# Shaping a helical minibinder against a Bryobacterales lipoprotein domain

The target is a protein from Bryobacterales that contains an ABC-type transport auxiliary lipoprotein component domain. The binder is a helical miniprotein of 71 residues.

Target sequence, possibly one domain of the full protein: MPKTLHTVAIPAFGNITTRYKLTDRLPEAFSREFITRTRYRVVPDPNQADAVLTGAVNNYTSFPVIFDPTTNRAAAVEVHVILQVKLTERATGKVLFDRPRLEISERYEISLDPTQYFEESDDALDRASKLVAKQVVSSVLNAF

Starting binder sequence: SFEERLKKLFEELFEENKSKIKSEEDVNKVAREMQKTISEKFGEGLTEDQQSRFILIMLAHLPEIIEILNQ

In silico complex, binder last:
Amino acid sequence: MPKTLHTVAIPAFGNITTRYKLTDRLPEAFSREFITRTRYRVVPDPNQADAVLTGAVNNYTSFPVIFDPTTNRAAAVEVHVILQVKLTERATGKVLFDRPRLEISERYEISLDPTQYFEESDDALDRASKLVAKQVVSSVLNAF
Amino acid sequence: SFEERLKKLFEELFEENKSKIKSEEDVNKVAREMQKTISEKFGEGLTEDQQSRFILIMLAHLPEIIEILNQ
């Protein structure tokens, strides 16, 4: 982030195709990463921020990995997220960071008990949102 | 309903692809290909909950998959 910028706003993310629950979790996850890892303040109004982080989820795909030896469990789920992320300086419209296709993956263990599976998949959305936020903020910081 | 359509399409695709299953790695490849085909058939792709339904149906077929691997 340029030295002259002090505040960032992170408005709601959009969806390109399917309306994913993940998009509702991303602004909070991004805010936590910015607050903990940077000196920039997160402000609620994009019209009053120095920079605005915008994005959209293009795709969220989860599929089973049956017989996964790496987890010492019979099954896991692999999650792939494809998203667009852009950081723009509000006053000038200058694009500070742009990733039109950011691909992120995460793998998590699942129970073979169907009654437990849905709880695990909801927790996976929280983990995915944190992973996305961590990778994006790291990429933004490394671009400067 | 989505679940009934999903189960029907799953069974059709599983029958078409089960001859490709010769190893545990093949199971994972077939599962990914089947989910991709199903997603394309539903147009704009599957929601997170719909993808979870696919995973549950796949898990329900583990006994048959294990039989195939033991042949």

The site on the target combines a strand running from Y60 to F67, a stretch from I110 to L125 that passes from loop into helix, and a patch around Y20, K21 and L22. The binder meets it with its second and third helices and the loop between them.

All structures and outcomes here are computed, not measured. Each step mutates the best design so far and is compared with it.

## The connecting loop and the third helix

Step 1 combines E48->M and Q51->S. In the binder's loop, E48 lies against target Y20, K21, Y60 and L125 and hydrogen bonds to the backbone of K21 and L22. Binder Q51, at the start of the third helix, touches target Y60 and T61 and hydrogen bonds to Y60 and S62.

The double mutant ranks far lower and is discarded. The prediction cannot place it reliably on the target. Methionine lacks the carboxylate of glutamate and serine lacks the reach of glutamine, so both sets of hydrogen bonds may suffer, but this step cannot divide the blame.

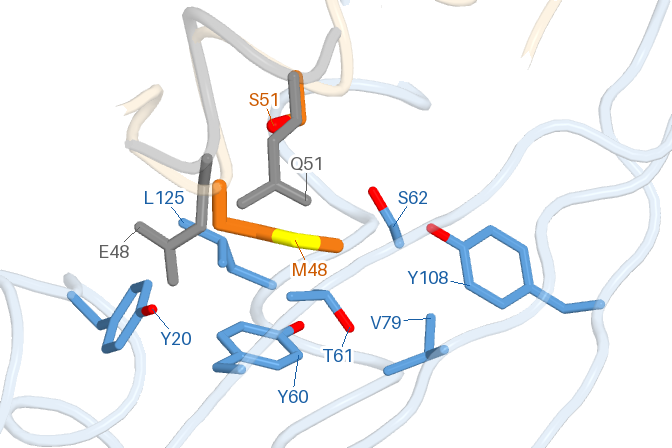
E48->M and Q51->S near target Y20, Y60, T61, S62 and L125, with old side chains in gray, new ones in orange and target residues in blue. Each close-up shows one of several predicted models, with close polar atoms joined by dashes; only those that persist from model to model count as bonds in the text.

Step 2 makes A60->L in the binder's third helix, where the alanine has no consistent contact with the target.

Predicted affinity increases, and L60 is carried forward. The leucine reaches target P114, and its neighbor L59 gains contacts with target P114 and Y117. Binder V27, S52 and R53 lose contacts with target I66, Y117 and F118, respectively. The trade is probably favorable because the longer side chain covers a nonpolar proline ring that alanine cannot reach.

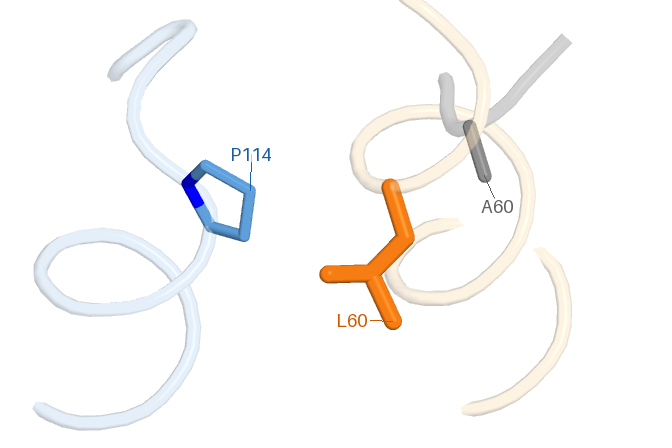
A60->L beside target P114.

Step 3 pairs M58->Y with I66->L, both in the third helix. Binder M58 rests against target I66, while the binder's own I66 has no lasting partner on the target.

This design is a better predicted binder, and both mutations are kept. Y58 lies against target P64 and L66 reaches target R73, although a salt bridge between binder R32 and target E78 disappears. Aromatic rings often sit well against proline, and leucine can cover the nonpolar stem of an arginine. Either effect could account for the gain.

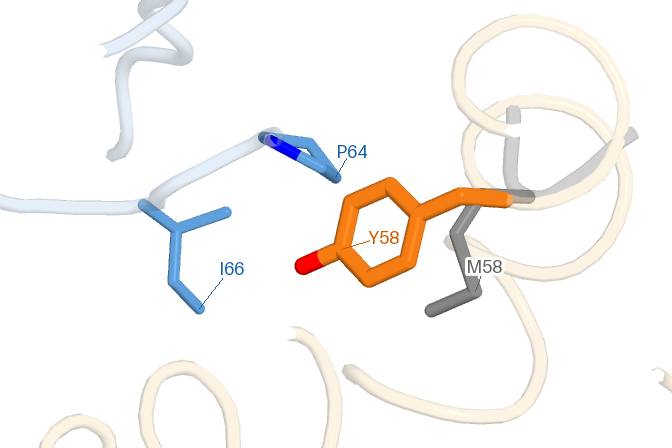
M58->Y with target P64 and I66.

## The second helix and its surroundings

Step 4 introduces R32->A in the second helix and D49->F in the loop. Binder R32 leans on target F63, and binder D49 forms a salt bridge with target K21.

Computed binding is about the same, so neither mutation is adopted. A32 still touches F63, F49 finds no regular partner, and binder E48 loses its side-by-side contact with K21. Unless the two changes offset each other, neither the long arginine nor this salt bridge appears essential. Salt bridges exposed to water often contribute little.

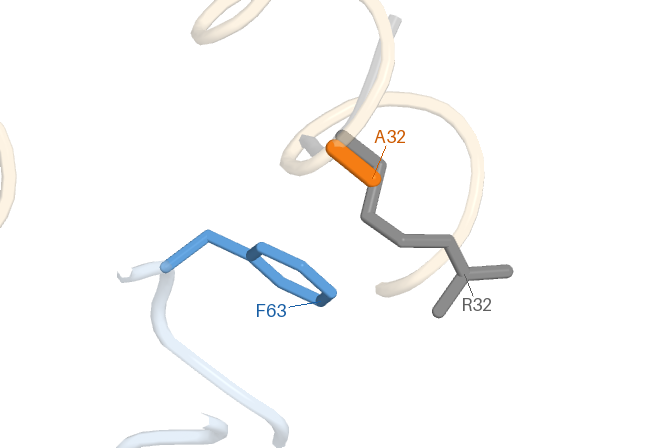
R32->A next to target F63.

Step 5 tests A31->Y. This alanine in the binder's second helix only grazes target P64.

The variant is predicted to bind far worse and is dropped, with no trustworthy arrangement of the complex emerging. A likely explanation is that the helix passes too close to the target strand to admit a tyrosine. A sparse contact does not necessarily mean there is room to fill.

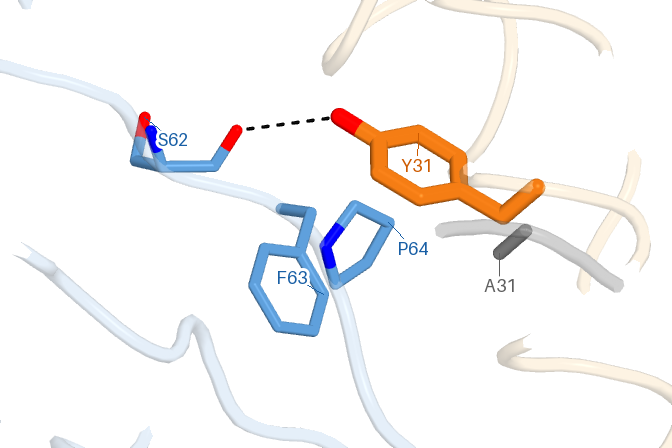
A31->Y alongside target S62, F63 and P64.

Step 6 makes E24->V in the second helix. In the best design so far, this glutamate touches target I66, F67 and P69 and forms a salt bridge with target R73.

The ranking hardly moves, and E24 stays. Valine retains the contacts with I66 and P69 but gives up F67 and the salt bridge, and binder L66 loses touch with R73. A negative charge therefore seems optional here, perhaps because nonpolar contact serves equally well.

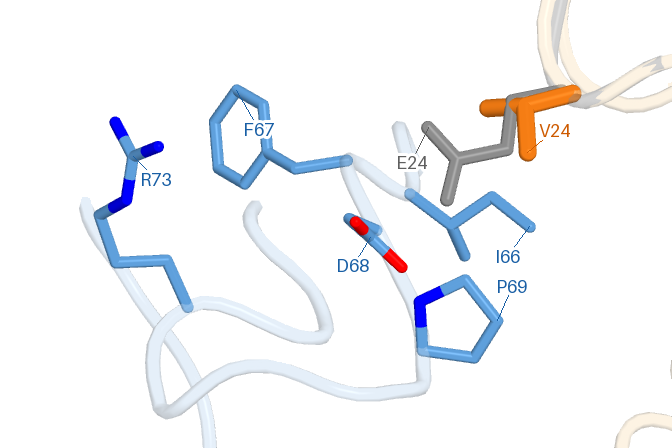
E24->V among target I66, F67, D68, P69 and R73.

## Opposite the target's helices and central strand

Step 7 makes E48->W, replacing the loop glutamate that sits among target Y20, K21, Y60 and L125 and hydrogen bonds to the backbone of K21 and L22.

Computed binding goes down sharply, and the mutation is rejected. Tryptophan touches target Y60, A124 and L125 but abandons Y20, K21 and the backbone hydrogen bonds. Elsewhere, binder N28 gains a contact with target I66, while binder E24, Q51 and S52 each lose an interaction. Backbone NH groups need acceptors when shielded from water, and a large nonpolar ring apparently cannot make up for the missing carboxylate.

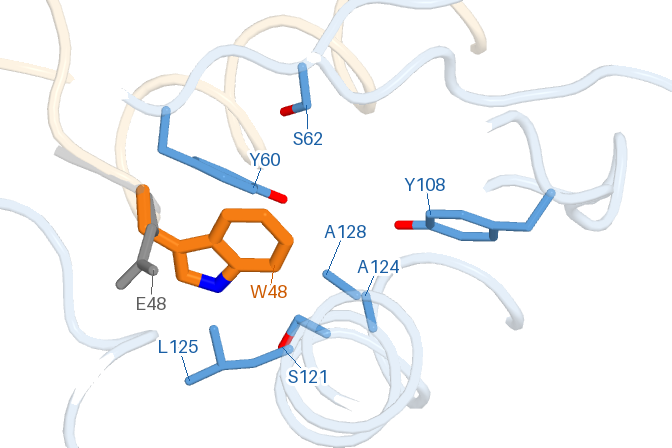
E48->W with target Y60, S121, A124 and L125.

Step 8 tries L59->Y in the third helix, where the leucine nestles among target I110, P114 and Y117.

The result is a much poorer predicted binder, so L59 remains. Of those partners, tyrosine keeps only I110. The binder also loses the E24 salt bridge and L66 contact with target R73, along with the S52 hydrogen bond to target Y117. Such scattered losses suggest that the rigid ring fits the leucine's niche badly and shifts the binder.

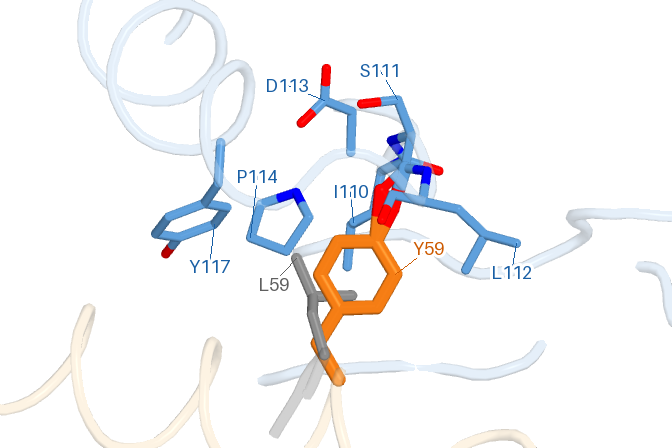
L59->Y near target I110, L112, P114 and Y117.

Step 9 makes R53->W at a third-helix position that just brushes target F118.

Predicted affinity is essentially unchanged, and the arginine is retained. Tryptophan does settle against F118, but binder E48 loses contact with target L125 and binder Q51 no longer rests against target Y60. The new aromatic contact may simply be offset by these losses.

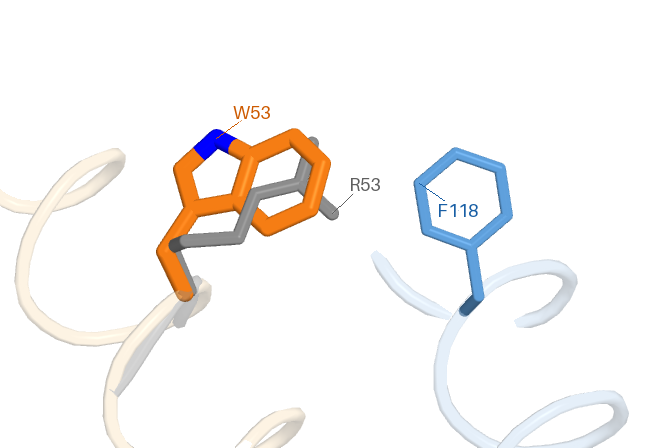
R53->W beside target F118.

Step 10 combines Y58->R and L60->F. Binder Y58 covers target P64, and binder L60 touches target P114.

The pair ranks lower and is set aside. The binder adopts a different pose, in which R58 has no stable contact and F60 meets target I66, A75 and L112. Losing the tyrosine ring, enlarging the leucine, or both could have prompted the move. The new contacts of F60 belong to that other pose and say little about its fit beside P114.

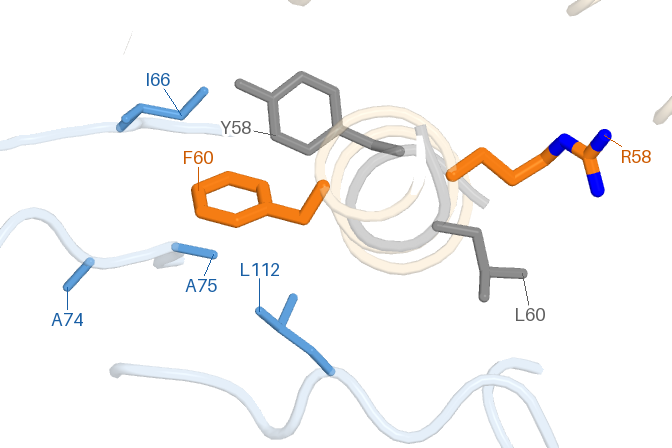
L60->F and Y58->R with target I66, A74, A75 and L112, the earlier binder overlaid on the variant's pose.

Step 11 makes L60->R alone, again at the binder position that touches target P114.

Computed binding holds roughly steady, and L60 stays. Arginine also contacts P114, while binder E24 ends up near the like-charged target D68. Arginine's hydrocarbon stem can plausibly stand in for leucine, with its charged tip in water. Together with the earlier gain over alanine, this suggests that reach matters more here than a wholly nonpolar side chain.

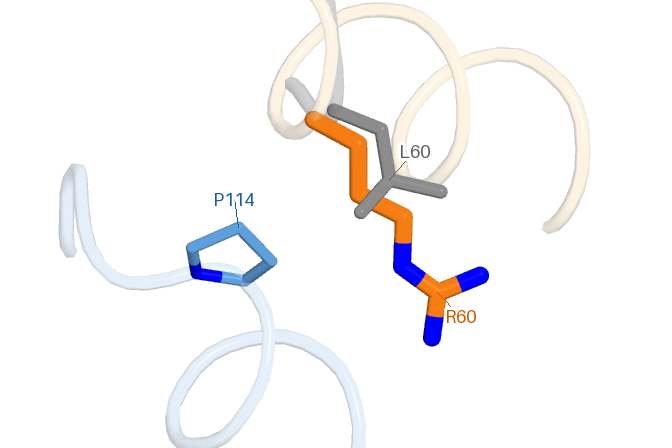
L60->R next to target P114.

Step 12 makes I55->D in the third helix. The isoleucine is surrounded by target S62, F63, P64, V77 and Y117.

Predicted affinity decreases greatly, and the variant, which yields no dependable model of the complex, is discarded. Aspartate would remove nonpolar surface and put a charge in a largely hydrophobic hollow. Stripping water from that charge without supplying a partner is probably very costly.

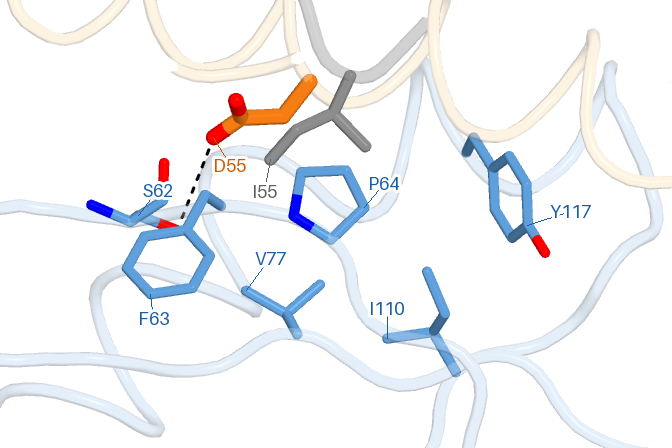
I55->D amid target S62, F63, P64, V77, I110 and Y117.

Step 13 makes Y58->M, exchanging the tyrosine on target P64 for the binder's original residue while keeping L66.

The reversion is predicted to bind worse, so Y58 stays. Methionine touches target I66 instead of P64. Binder L59 gains target L112, but binder E24 and L66 lose their interactions with target R73. This isolates a benefit of the tyrosine, plausibly from its ring lying against the proline. Whether L66 helps by itself remains unknown.

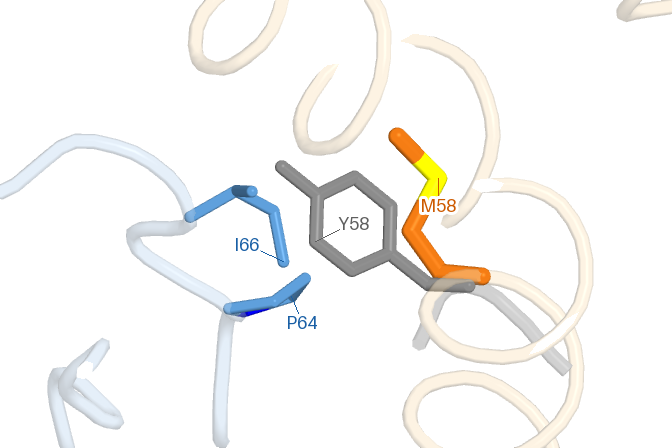
Y58->M with target P64 and I66.

## Around target K21 and Y117

Step 14 makes E48->K, reversing the charge of the binder residue that hydrogen bonds to the backbone of target K21 and L22.

The design ranks far lower and is not kept. Its placement on the target is too uncertain to interpret. Lysine cannot accept hydrogen bonds from backbone NH groups, and it would bring a positive charge close to target K21, either of which could explain the decline.

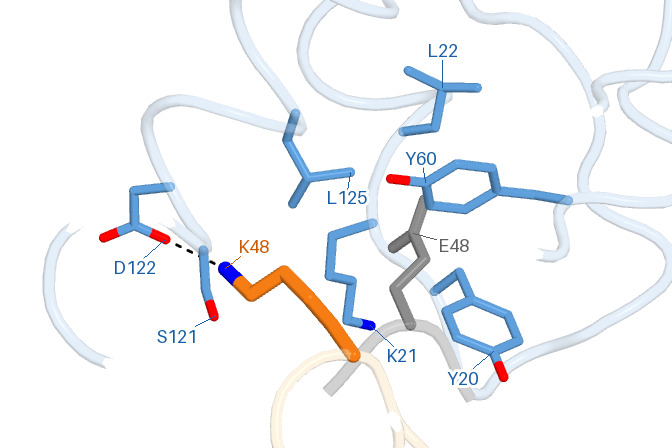
E48->K near target Y20, K21, L22, Y60 and L125.

Step 15 joins E24->D with L59->Y. Binder E24 touches target I66, F67 and P69 and pairs with R73, while binder L59 sits among target I110, P114 and Y117.

Computed binding goes down, and both mutations are dropped. D24 keeps the salt bridge and hydrogen bonds to the backbone of target D68, though it lies near that residue's negative charge. Y59 touches target I110, L112 and P114 and hydrogen bonds to the backbone of S111, L112 and D113. However, it no longer touches Y117, binder S52 loses its hydrogen bond to Y117, and binder L56 and L60 both leave P114. The new polar bonds seem not to repay the lost contacts. Why the decline is milder than with L59->Y alone is unclear.

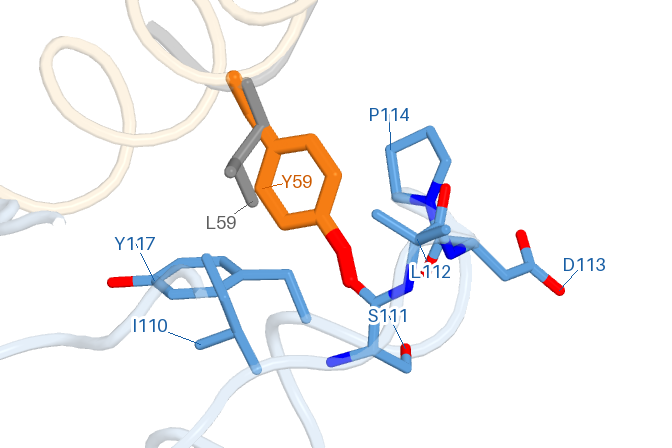
L59->Y with target I110, S111, L112, D113, P114 and Y117.

Step 16 tests E48->M on its own, at the loop position lying between target Y20, K21, Y60 and L125.

This is a poorer predicted binder, and E48 is retained. Methionine preserves those contacts and also touches L22, but makes no hydrogen bonds to the backbone. Binder E44 and T47 gain interactions with target R19, and binder E24 approaches the like-charged target D68. Methionine fares better than tryptophan or lysine, probably because it is uncharged and approximates glutamate's shape, yet all of them lack its acceptor oxygens. The steeper fall in step 1 hints that Q51->S added damage, although that step began from a different design.

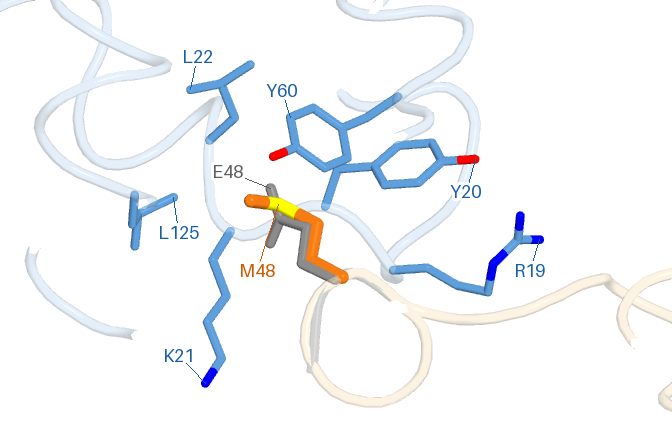
E48->M among target R19, Y20, K21, L22, Y60 and L125.

Step 17 makes S52->P in the first turn of the third helix, where the serine hydrogen bonds to target Y117.

Predicted affinity increases, and P52 is carried forward. The proline gives up the hydrogen bond and only skims target Y117 and S121, so the contacts do not explain the gain. Proline is often well suited to the first turn of a helix, and it may stiffen the segment that presents binder E48 and Q51.

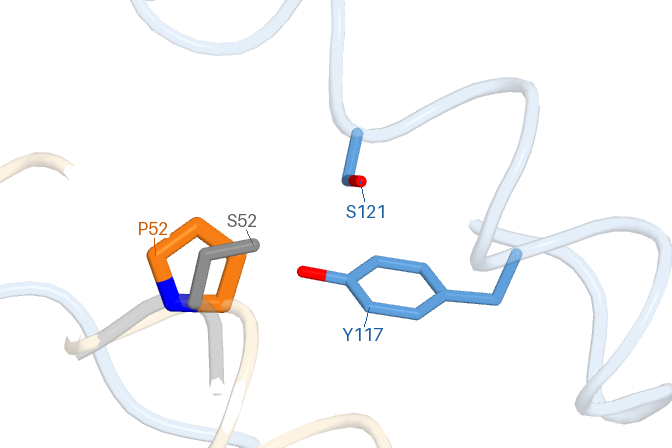
S52->P beside target Y117 and S121.

Step 18 applies L59->Y to the design containing P52, in which the leucine touches target P114 and Y117.

The variant is predicted to bind far worse and is rejected, with no credible docking arrangement. Tyrosine has now lowered the ranking in each setting tested, which is consistent with a niche better shaped for leucine.

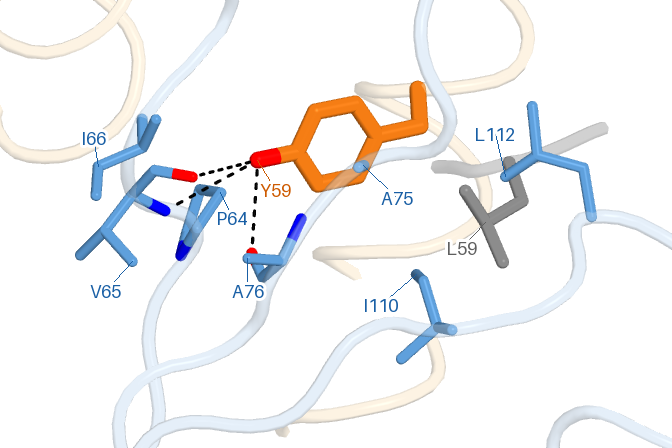
L59->Y with target P64, V65, I66, A75, I110 and L112.

## What the target wants from a binder

The best design overall comes from step 17 and carries S52->P, M58->Y, A60->L and I66->L. It ranks far higher than the starting binder, and its interface is predicted with confidence.

Final binder sequence: SFEERLKKLFEELFEENKSKIKSEEDVNKVAREMQKTISEKFGEGLTEDQQPRFILIYLLHLPEILEILNQ

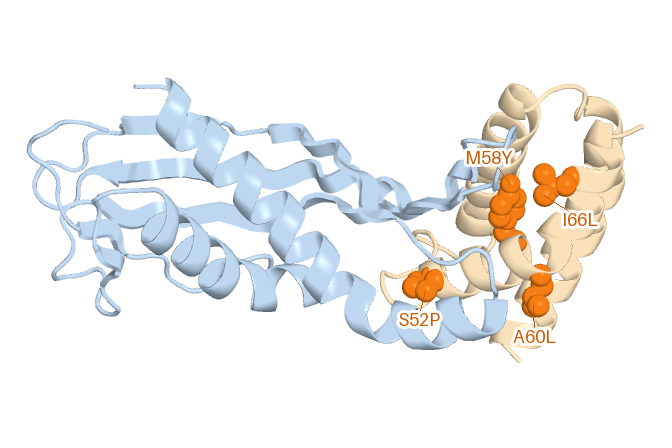
The whole final complex, with the target in pale blue, the binder in pale orange and the side chains that differ from the start as orange spheres.

The predictions favor a nonpolar face on the binder's third helix. I55 fills the hollow formed by target F63, P64, V77 and Y117, and L59 sits against target P114 and Y117. Position 58 does best with tyrosine over target P64. Position 60 benefits from a side chain long enough to reach target P114, with leucine and arginine performing similarly. Binder F54 and L56 extend this face in the model, though neither was varied.

Beside that face, the predictions favor glutamate at binder position 48, bonded to the backbone of target K21 and L22, and proline at position 52. Binder N28, Q35 and Q51 hydrogen bond to the backbone of the target strand and are reasonable to preserve, although none was tested alone. Binder positions 24, 32, 49 and 53 appear more tolerant, with no predicted gain from the nonpolar replacements tried.

The changes to avoid are a negative charge at binder position 55, tyrosine at 31 or 59, and loss of the carboxylate at 48. Across these models, a new contact is most useful when it leaves the central nonpolar fit and the backbone hydrogen bonds intact.